Side-chain variation in a nanobody designed against the Obg OCT domain

The target was the OCT domain of the GTPase Obg from Leifsonia xyli subsp. xyli. The site comprised a strand near the domain's C-terminus, the neighbouring helices and several loops, and it combined hydrophobic surface with acidic side chains.

Target sequence: PKTVDDSGFVVKVEGGSEGPVYRVLGAKPERWVAQTDFQNDEAIGYLAARLAKLGVEDQLVRVGAVAGSTVVIGRENGVVFDWEP

Starting binder, a nanobody (VHH) of 120 residues: QVQLQESGGGLVQPGGSLRLSCAASGFNISDHAVSWVRQAPGEGREWVSSIKGKGDRTLYAKSVKGRFTIARDNVKNTLYLLMDSLKSDDTAVYYCAKATLTDGVIYYSWGQGTQVTVSS

In silico complex, binder last:
Amino acid sequence: PKTVDDSGFVVKVEGGSEGPVYRVLGAKPERWVAQTDFQNDEAIGYLAARLAKLGVEDQLVRVGAVAGSTVVIGRENGVVFDWEP
Amino acid sequence: QVQLQESGGGLVQPGGSLRLSCAASGFNISDHAVSWVRQAPGEGREWVSSIKGKGDRTLYAKSVKGRFTIARDNVKNTLYLLMDSLKSDDTAVYYCAKATLTDGVIYYSWGQGTQVTVSS
Repeated sequence: PKTVDDSGFVVKVEGGSEGPVYRVLGAKPERWVAQTDFQNDEAIGYLAARLAKLGVEDQLVRVGAVAGSTVVIGRENGVVFDWEP
Repeated sequence: QVQLQESGGGLVQPGGSLRLSCAASGFNISDHAVSWVRQAPGEGREWVSSIKGKGDRTLYAKSVKGRFTIARDNVKNTLYLLMDSLKSDDTAVYYCAKATLTDGVIYYSWGQGTQVTVSS
């Protein structure tokens, strides 16, 4: 289930035959991704800083993500990243 | 240096099909998550589909699920988007993209895009 307002986000581990996908859900990270112009380096930097301050990477470690893990921020229109801590 | 170059766009009638290609260099497409995103006139970017960096797991936006298929050819280092049952709402510039989240930093690479126009 999605956690809102309290922690600001959750990381769901979505299994499958080809290994897990780590989905970050929460009002803040979802809004920040939706508002980011990915052709604008400053906007990308703001997104990255906000995700770091929120603790997204720390939570990825806690749920078992490793280098090369696939991370999705958002729901049906999510943004997909390689994670390389 | 990561480089991505899209091709295969064009003009097609509603109900038609197209195959987009994205030639990748500077990294192995089999080891990284790569995505198709699109931008319609006057709108922001919309994520379309991704294929997982390790394994073959595919992800699709609700608006294209069942109509589009993402695939990759690891020998040619090329990403594909097979588009069927095209609609006017699919008209957009299509980009392939690679994004990496590293120590609170996002690195985002994408190509110049290829135009898909669906009109009768």

Residues are numbered sequentially along each chain, not by an antibody scheme. Every structure and effect reported here came from computational prediction, and none was measured.

In the starting model, the binder's CDR3 lay along the C-terminal strand, with backbone hydrogen bonds from A99 to target D82 and from L101 to target D82 and E84. Binder I106 rested against a helix, while CDR2 met target E18, V21 and T70. Each candidate was made from, and compared with, the best design so far, called the reference.

1. G55→E/A99→V/V105→I left the reference, by a wide margin, the better predicted binder. A99 had packed against target F81, whereas G55 and V105 only grazed target E18 and A48, respectively. The candidate could not be placed reliably on the target. A branched valine may have crowded the strand pairing, but the three swaps were not separated.

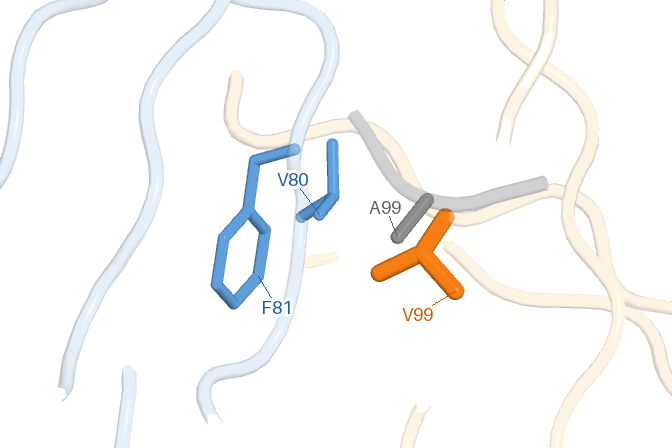
A99→V is shown near target V80 and F81, with the old side chain gray, the new one orange and target residues blue. Dashes in these pictures mark polar contacts in a single prediction; some don't hold up in repeat predictions, and the text doesn't count them.

2. For I106→R, the computed verdict was an impaired binder. The isoleucine had sat among target I44, L47, A48 and F81, and no dependable pose emerged with arginine. This nonpolar patch presumably offered nothing to compensate for burying a charge.

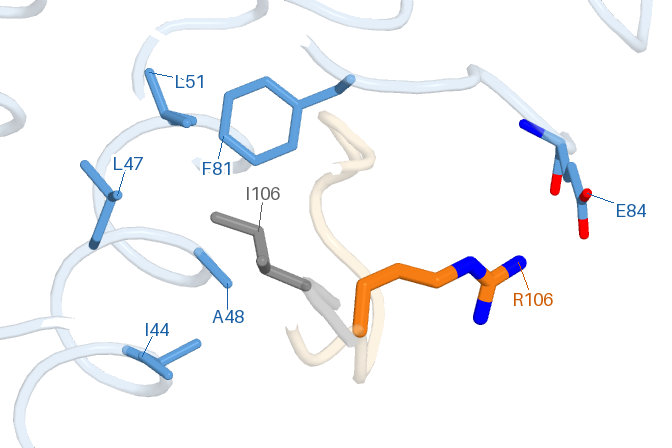
I106→R is laid onto the earlier design's pose, among target I44, L47, A48 and F81.

3. With S35→Y/K52→T/D103→Y, predicted binding came out weaker than for the reference. Binder S35 had lightly touched target V80, K52 had packed against target V21 and T70, and the D103 backbone had hydrogen-bonded to target E57. The new arrangement was uncertain, so neither the added aromatic bulk nor the shorter side chain at 52 could be singled out.

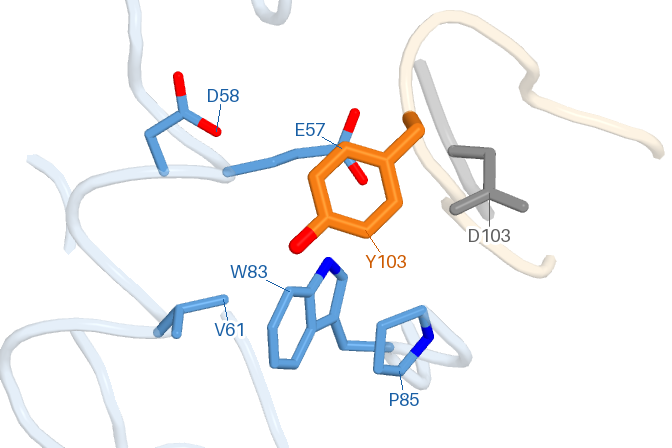
D103→Y is shown with target E57, D58, V61, W83 and P85.

4. Under G53→D, modelled affinity for the target went down. The CDR2 glycine had made only marginal contact with target T70, and the candidate had no trustworthy pose. The contacts did not explain the loss, although the loop may have needed glycine's small size or backbone freedom.

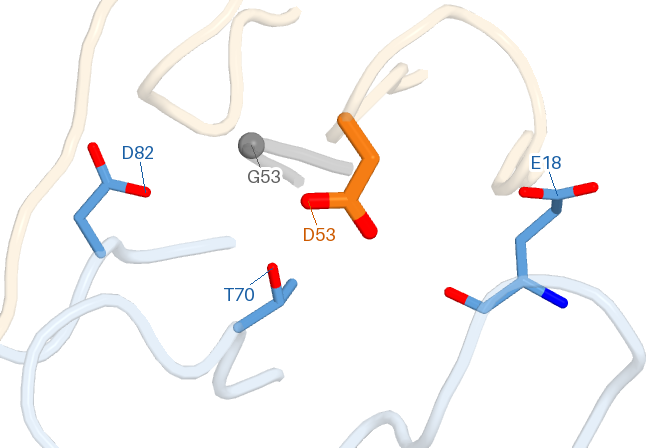
G53→D is laid onto the earlier design's pose, near target E18, T70 and D82.

5. When A99→P was applied, the reference remained the better predicted binder. Alanine had contacted target F81 and paired with the backbone of target D82, but the proline complex was poorly defined. Proline lacks an amide hydrogen and restricts the backbone, so it probably suited this pairing badly.

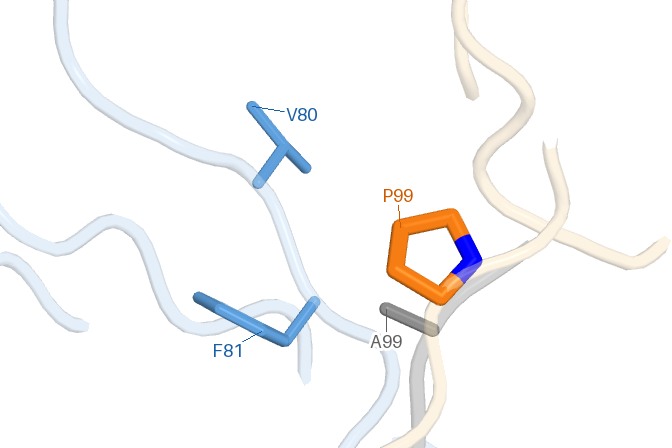
A99→P is shown beside target V80 and F81.

6. With L101→Y, predicted binding came out stronger than for the reference. Tyrosine kept leucine's packing against target E57, F81 and W83 and its backbone bonds to target D82 and E84. It also reached target L51 and hydrogen-bonded to E57, suggesting that the ring filled the hydrophobic space better while the hydroxyl found a polar partner. Nearby, binder D103 lost its backbone bond to target E57 but also its close approach to that like charge. This candidate became the reference.

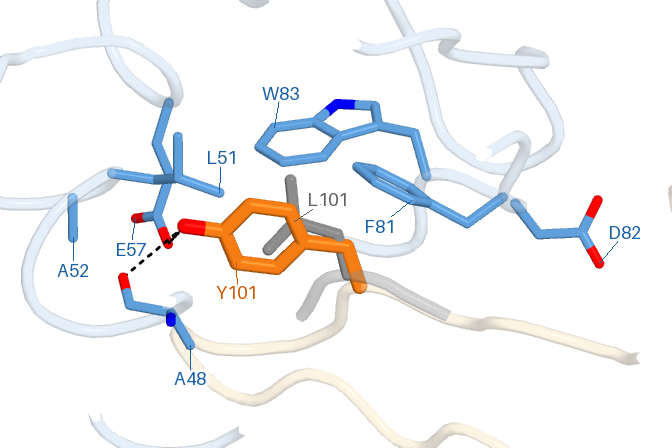
L101→Y is shown among target L51, E57, F81, D82 and W83.

7. Under G55→R, computed affinity fell. Arginine merely brushed target E18, as glycine had, and formed no salt bridge, while binder R57 lost a hydrogen bond to the backbone of target E14. The added charge seemed to disturb CDR2 without gaining a partner.

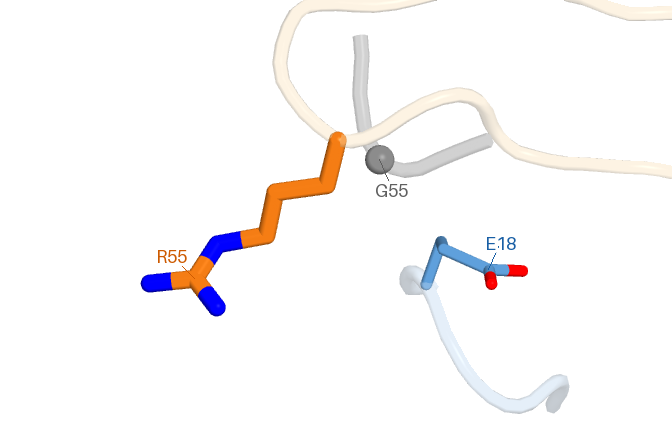
G55→R is shown near target E18.

8. Once K52→R/R57→G/G104→V was made, the reference was outperformed as a predicted binder. R52 retained lysine's packing against target T70, added contact with V21, and hydrogen-bonded to T70 and the backbones of target G19 and P20. Glycine at 57 gave up arginine's bonds to target E14, E18 and G19, while V104 gained a backbone bond to target E57. R52, with its several hydrogen-bond donors, may have taken over the hold on that loop, but no swap was tested alone. All three were carried forward.

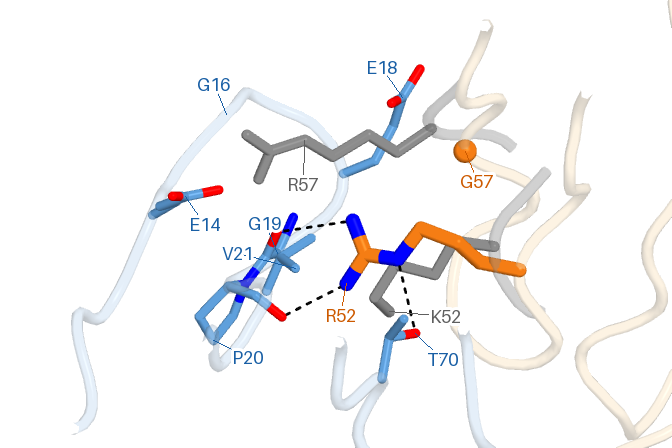
K52→R/R57→G is shown with target E14, E18, G19, P20, V21 and T70.

9. The verdict on K54→D/A99→G/Y101→R was a greatly impaired binder in the prediction. In the reference, K54 touched target G68, A99 touched target F81, and Y101 was surrounded by target L51, V56, E57, L60, I73, F81 and W83. No convincing complex was obtained. A charge in that largely nonpolar pocket was a plausible cause, though the other swaps could have contributed.

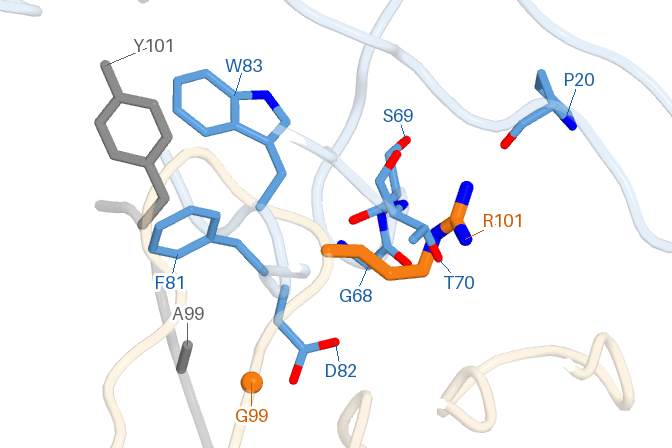
A99→G/Y101→R is laid onto the earlier design's pose, with target residues including F81, D82 and W83.

10. With K54→S/L59→W/V104→Y, modelled binding came out far weaker than for the reference. K54 had contacted target G68 and the V104 backbone had bonded to target E57, while L59 had no consistent partner. The candidate's placement was unreliable, leaving open whether either large ring or the loss of lysine was responsible.

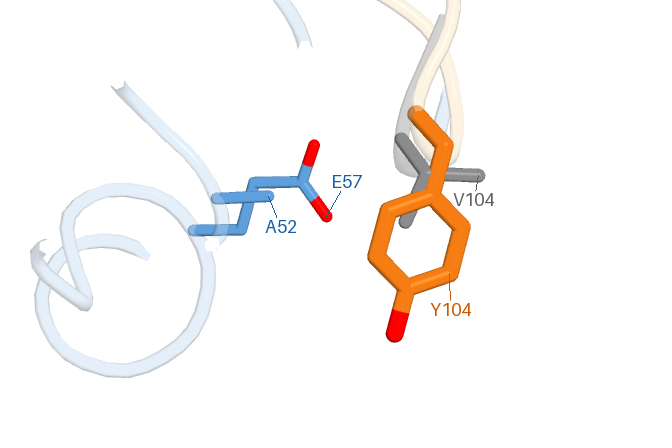
V104→Y is shown beside target A52 and E57.

11. Under T102→Y, expected affinity went down. Tyrosine packed against target E84, as threonine had, and binder D103 gained a backbone bond to that residue. However, hydrogen bonds from binder H32 to target E84 and from binder W47 to target N77 disappeared, as did Y101's contact with target V56. The ring may have shifted its neighbours without finding a new partner itself.

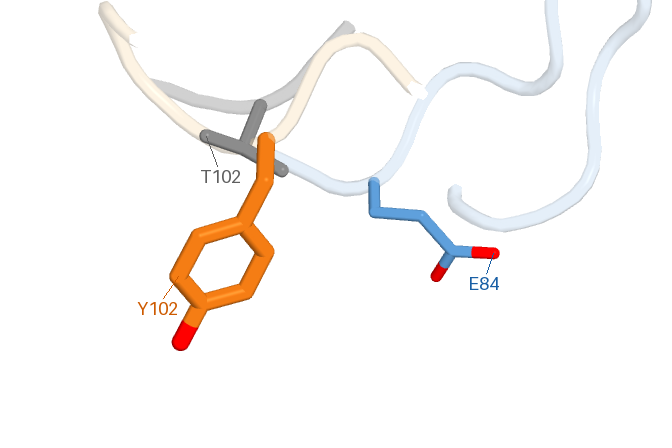
T102→Y is shown against target E84.

12. After Y108→L, the reference was still the better predicted binder. Tyrosine had spanned target F38 and V79, but leucine reached only F38, and binder Y101 lost contact with target I73. New backbone bonds from CDR2 to target E18 apparently did not compensate, suggesting that the breadth of the ring mattered.

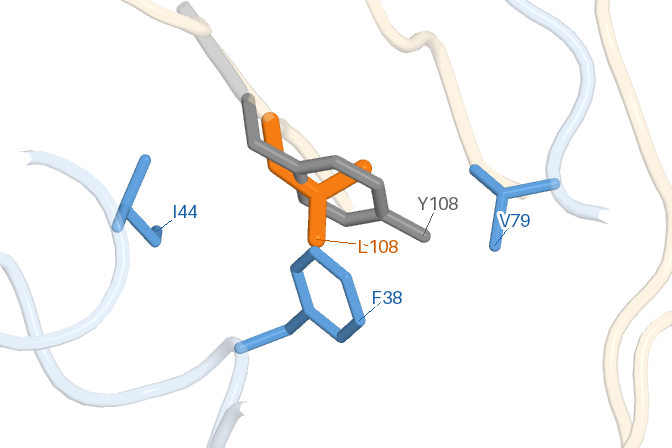
Y108→L is shown with target F38, I44 and V79.

13. For Y101→N, the prediction was a severely impaired binder. Tyrosine had filled the pocket between the target's helices and its F81 and W83, and with asparagine the binder had no well-defined position. A short polar side chain probably could not replace that packing, even though its backbone could in principle make the same bonds.

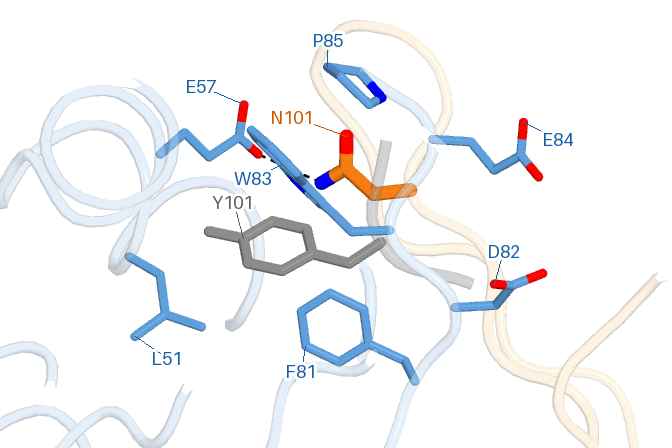
Y101→N is shown among target L51, E57, F81 and W83.

14. With D103→R, computed binding came out stronger than for the reference. Aspartate had only skimmed target E57, E84 and P85. Arginine formed salt bridges with target E57 and D58 and packed against E57, W83 and P85. Its length and positive charge appeared to suit this acidic edge, outweighing the lost bonds from binder H32 to target E84 and binder W47 to target N77. The swap was retained in the new reference.

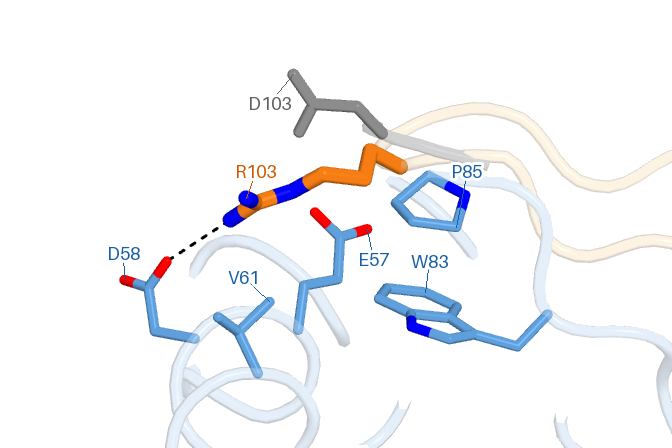
D103→R is shown with target E57, D58, V61, W83 and P85.

15. Under H32→Y/G57→R/A99→G, predicted affinity declined. Y32 still touched target D82 but lacked histidine's hydrogen bond, and the restored R57 only brushed the target loop around E18. G99 preserved the backbone bond to target D82 but lost contact with F81, which binder Y108 now touched. Either lost interaction could have mattered, and their effects were not isolated.

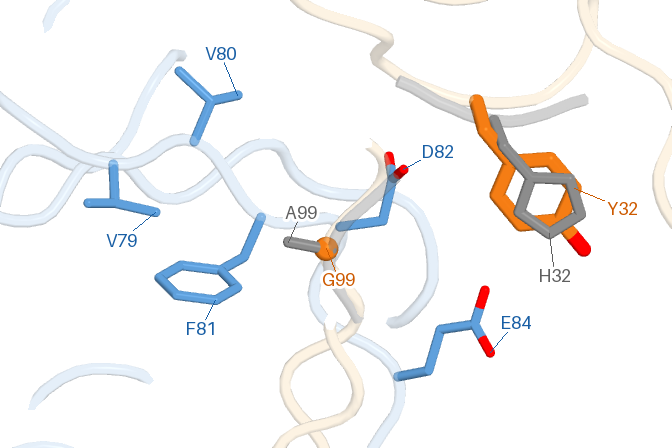
H32→Y/A99→G is shown with target V79, V80, F81, D82 and E84.

16. When T102→V was introduced, the candidate roughly matched the reference as a predicted binder. Valine packed against target E84 as threonine had, and binder R52 gained a hydrogen bond to the backbone of target E18. Taken with the tyrosine result, this suggested that compact shape mattered more here than the hydroxyl. The reference kept T102.

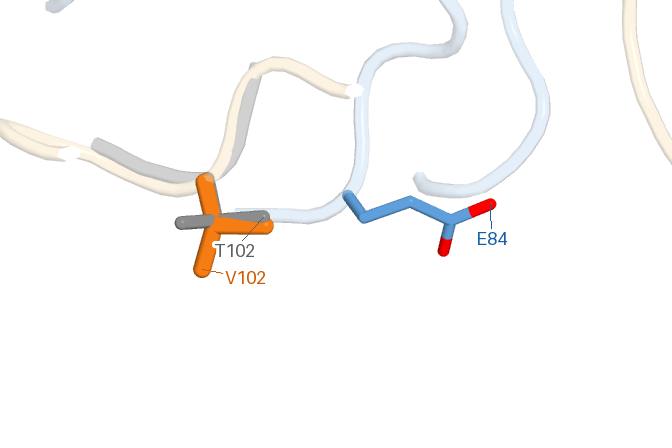
T102→V is shown against target E84.

The best design overall was candidate 14, which carried K52→R/R57→G/L101→Y/D103→R/G104→V. It was predicted to bind far better than the starting design, with moderate confidence in the modelled interface.

Final sequence: QVQLQESGGGLVQPGGSLRLSCAASGFNISDHAVSWVRQAPGEGREWVSSIRGKGDGTLYAKSVKGRFTIARDNVKNTLYLLMDSLKSDDTAVYYCAKATYTRVVIYYSWGQGTQVTVSS

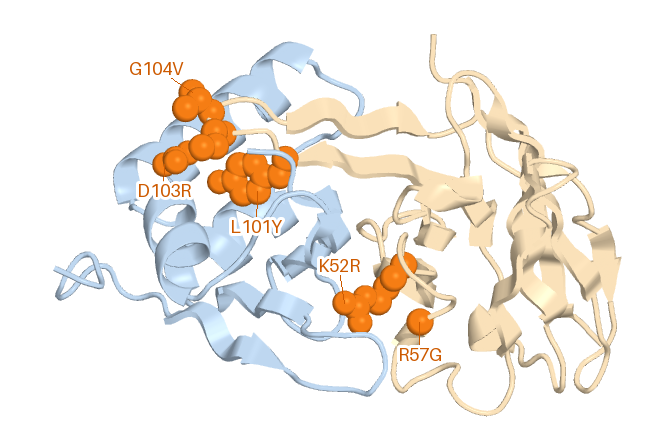
The final complex is shown with the target pale blue, the binder pale orange and side chains that differ from the start as orange spheres.

For this target, the predictions favored a CDR3 whose backbone paired with target D82 and E84 and whose side chains covered the adjoining hydrophobic surface. On the binder, that meant alanine at 99, tyrosine at 101 reaching target L51, F81 and W83, a nonpolar residue at 106, and an aromatic ring at 108 beside target F38. Arginine was favored at 103, facing target E57 and D58, as was a compact residue at 102. Binder R52 and H32 supplied hydrogen bonds, although the support for them, as for G57 and V104, came only from combined swaps. The predictions argued against proline at 99, a short polar residue at 101, a bulky ring at 102, a charge at 106, and charged replacements for the glycines at 53 and 55. Despite the site's acidity, added positive charge alone was favored only where it reached an acidic partner.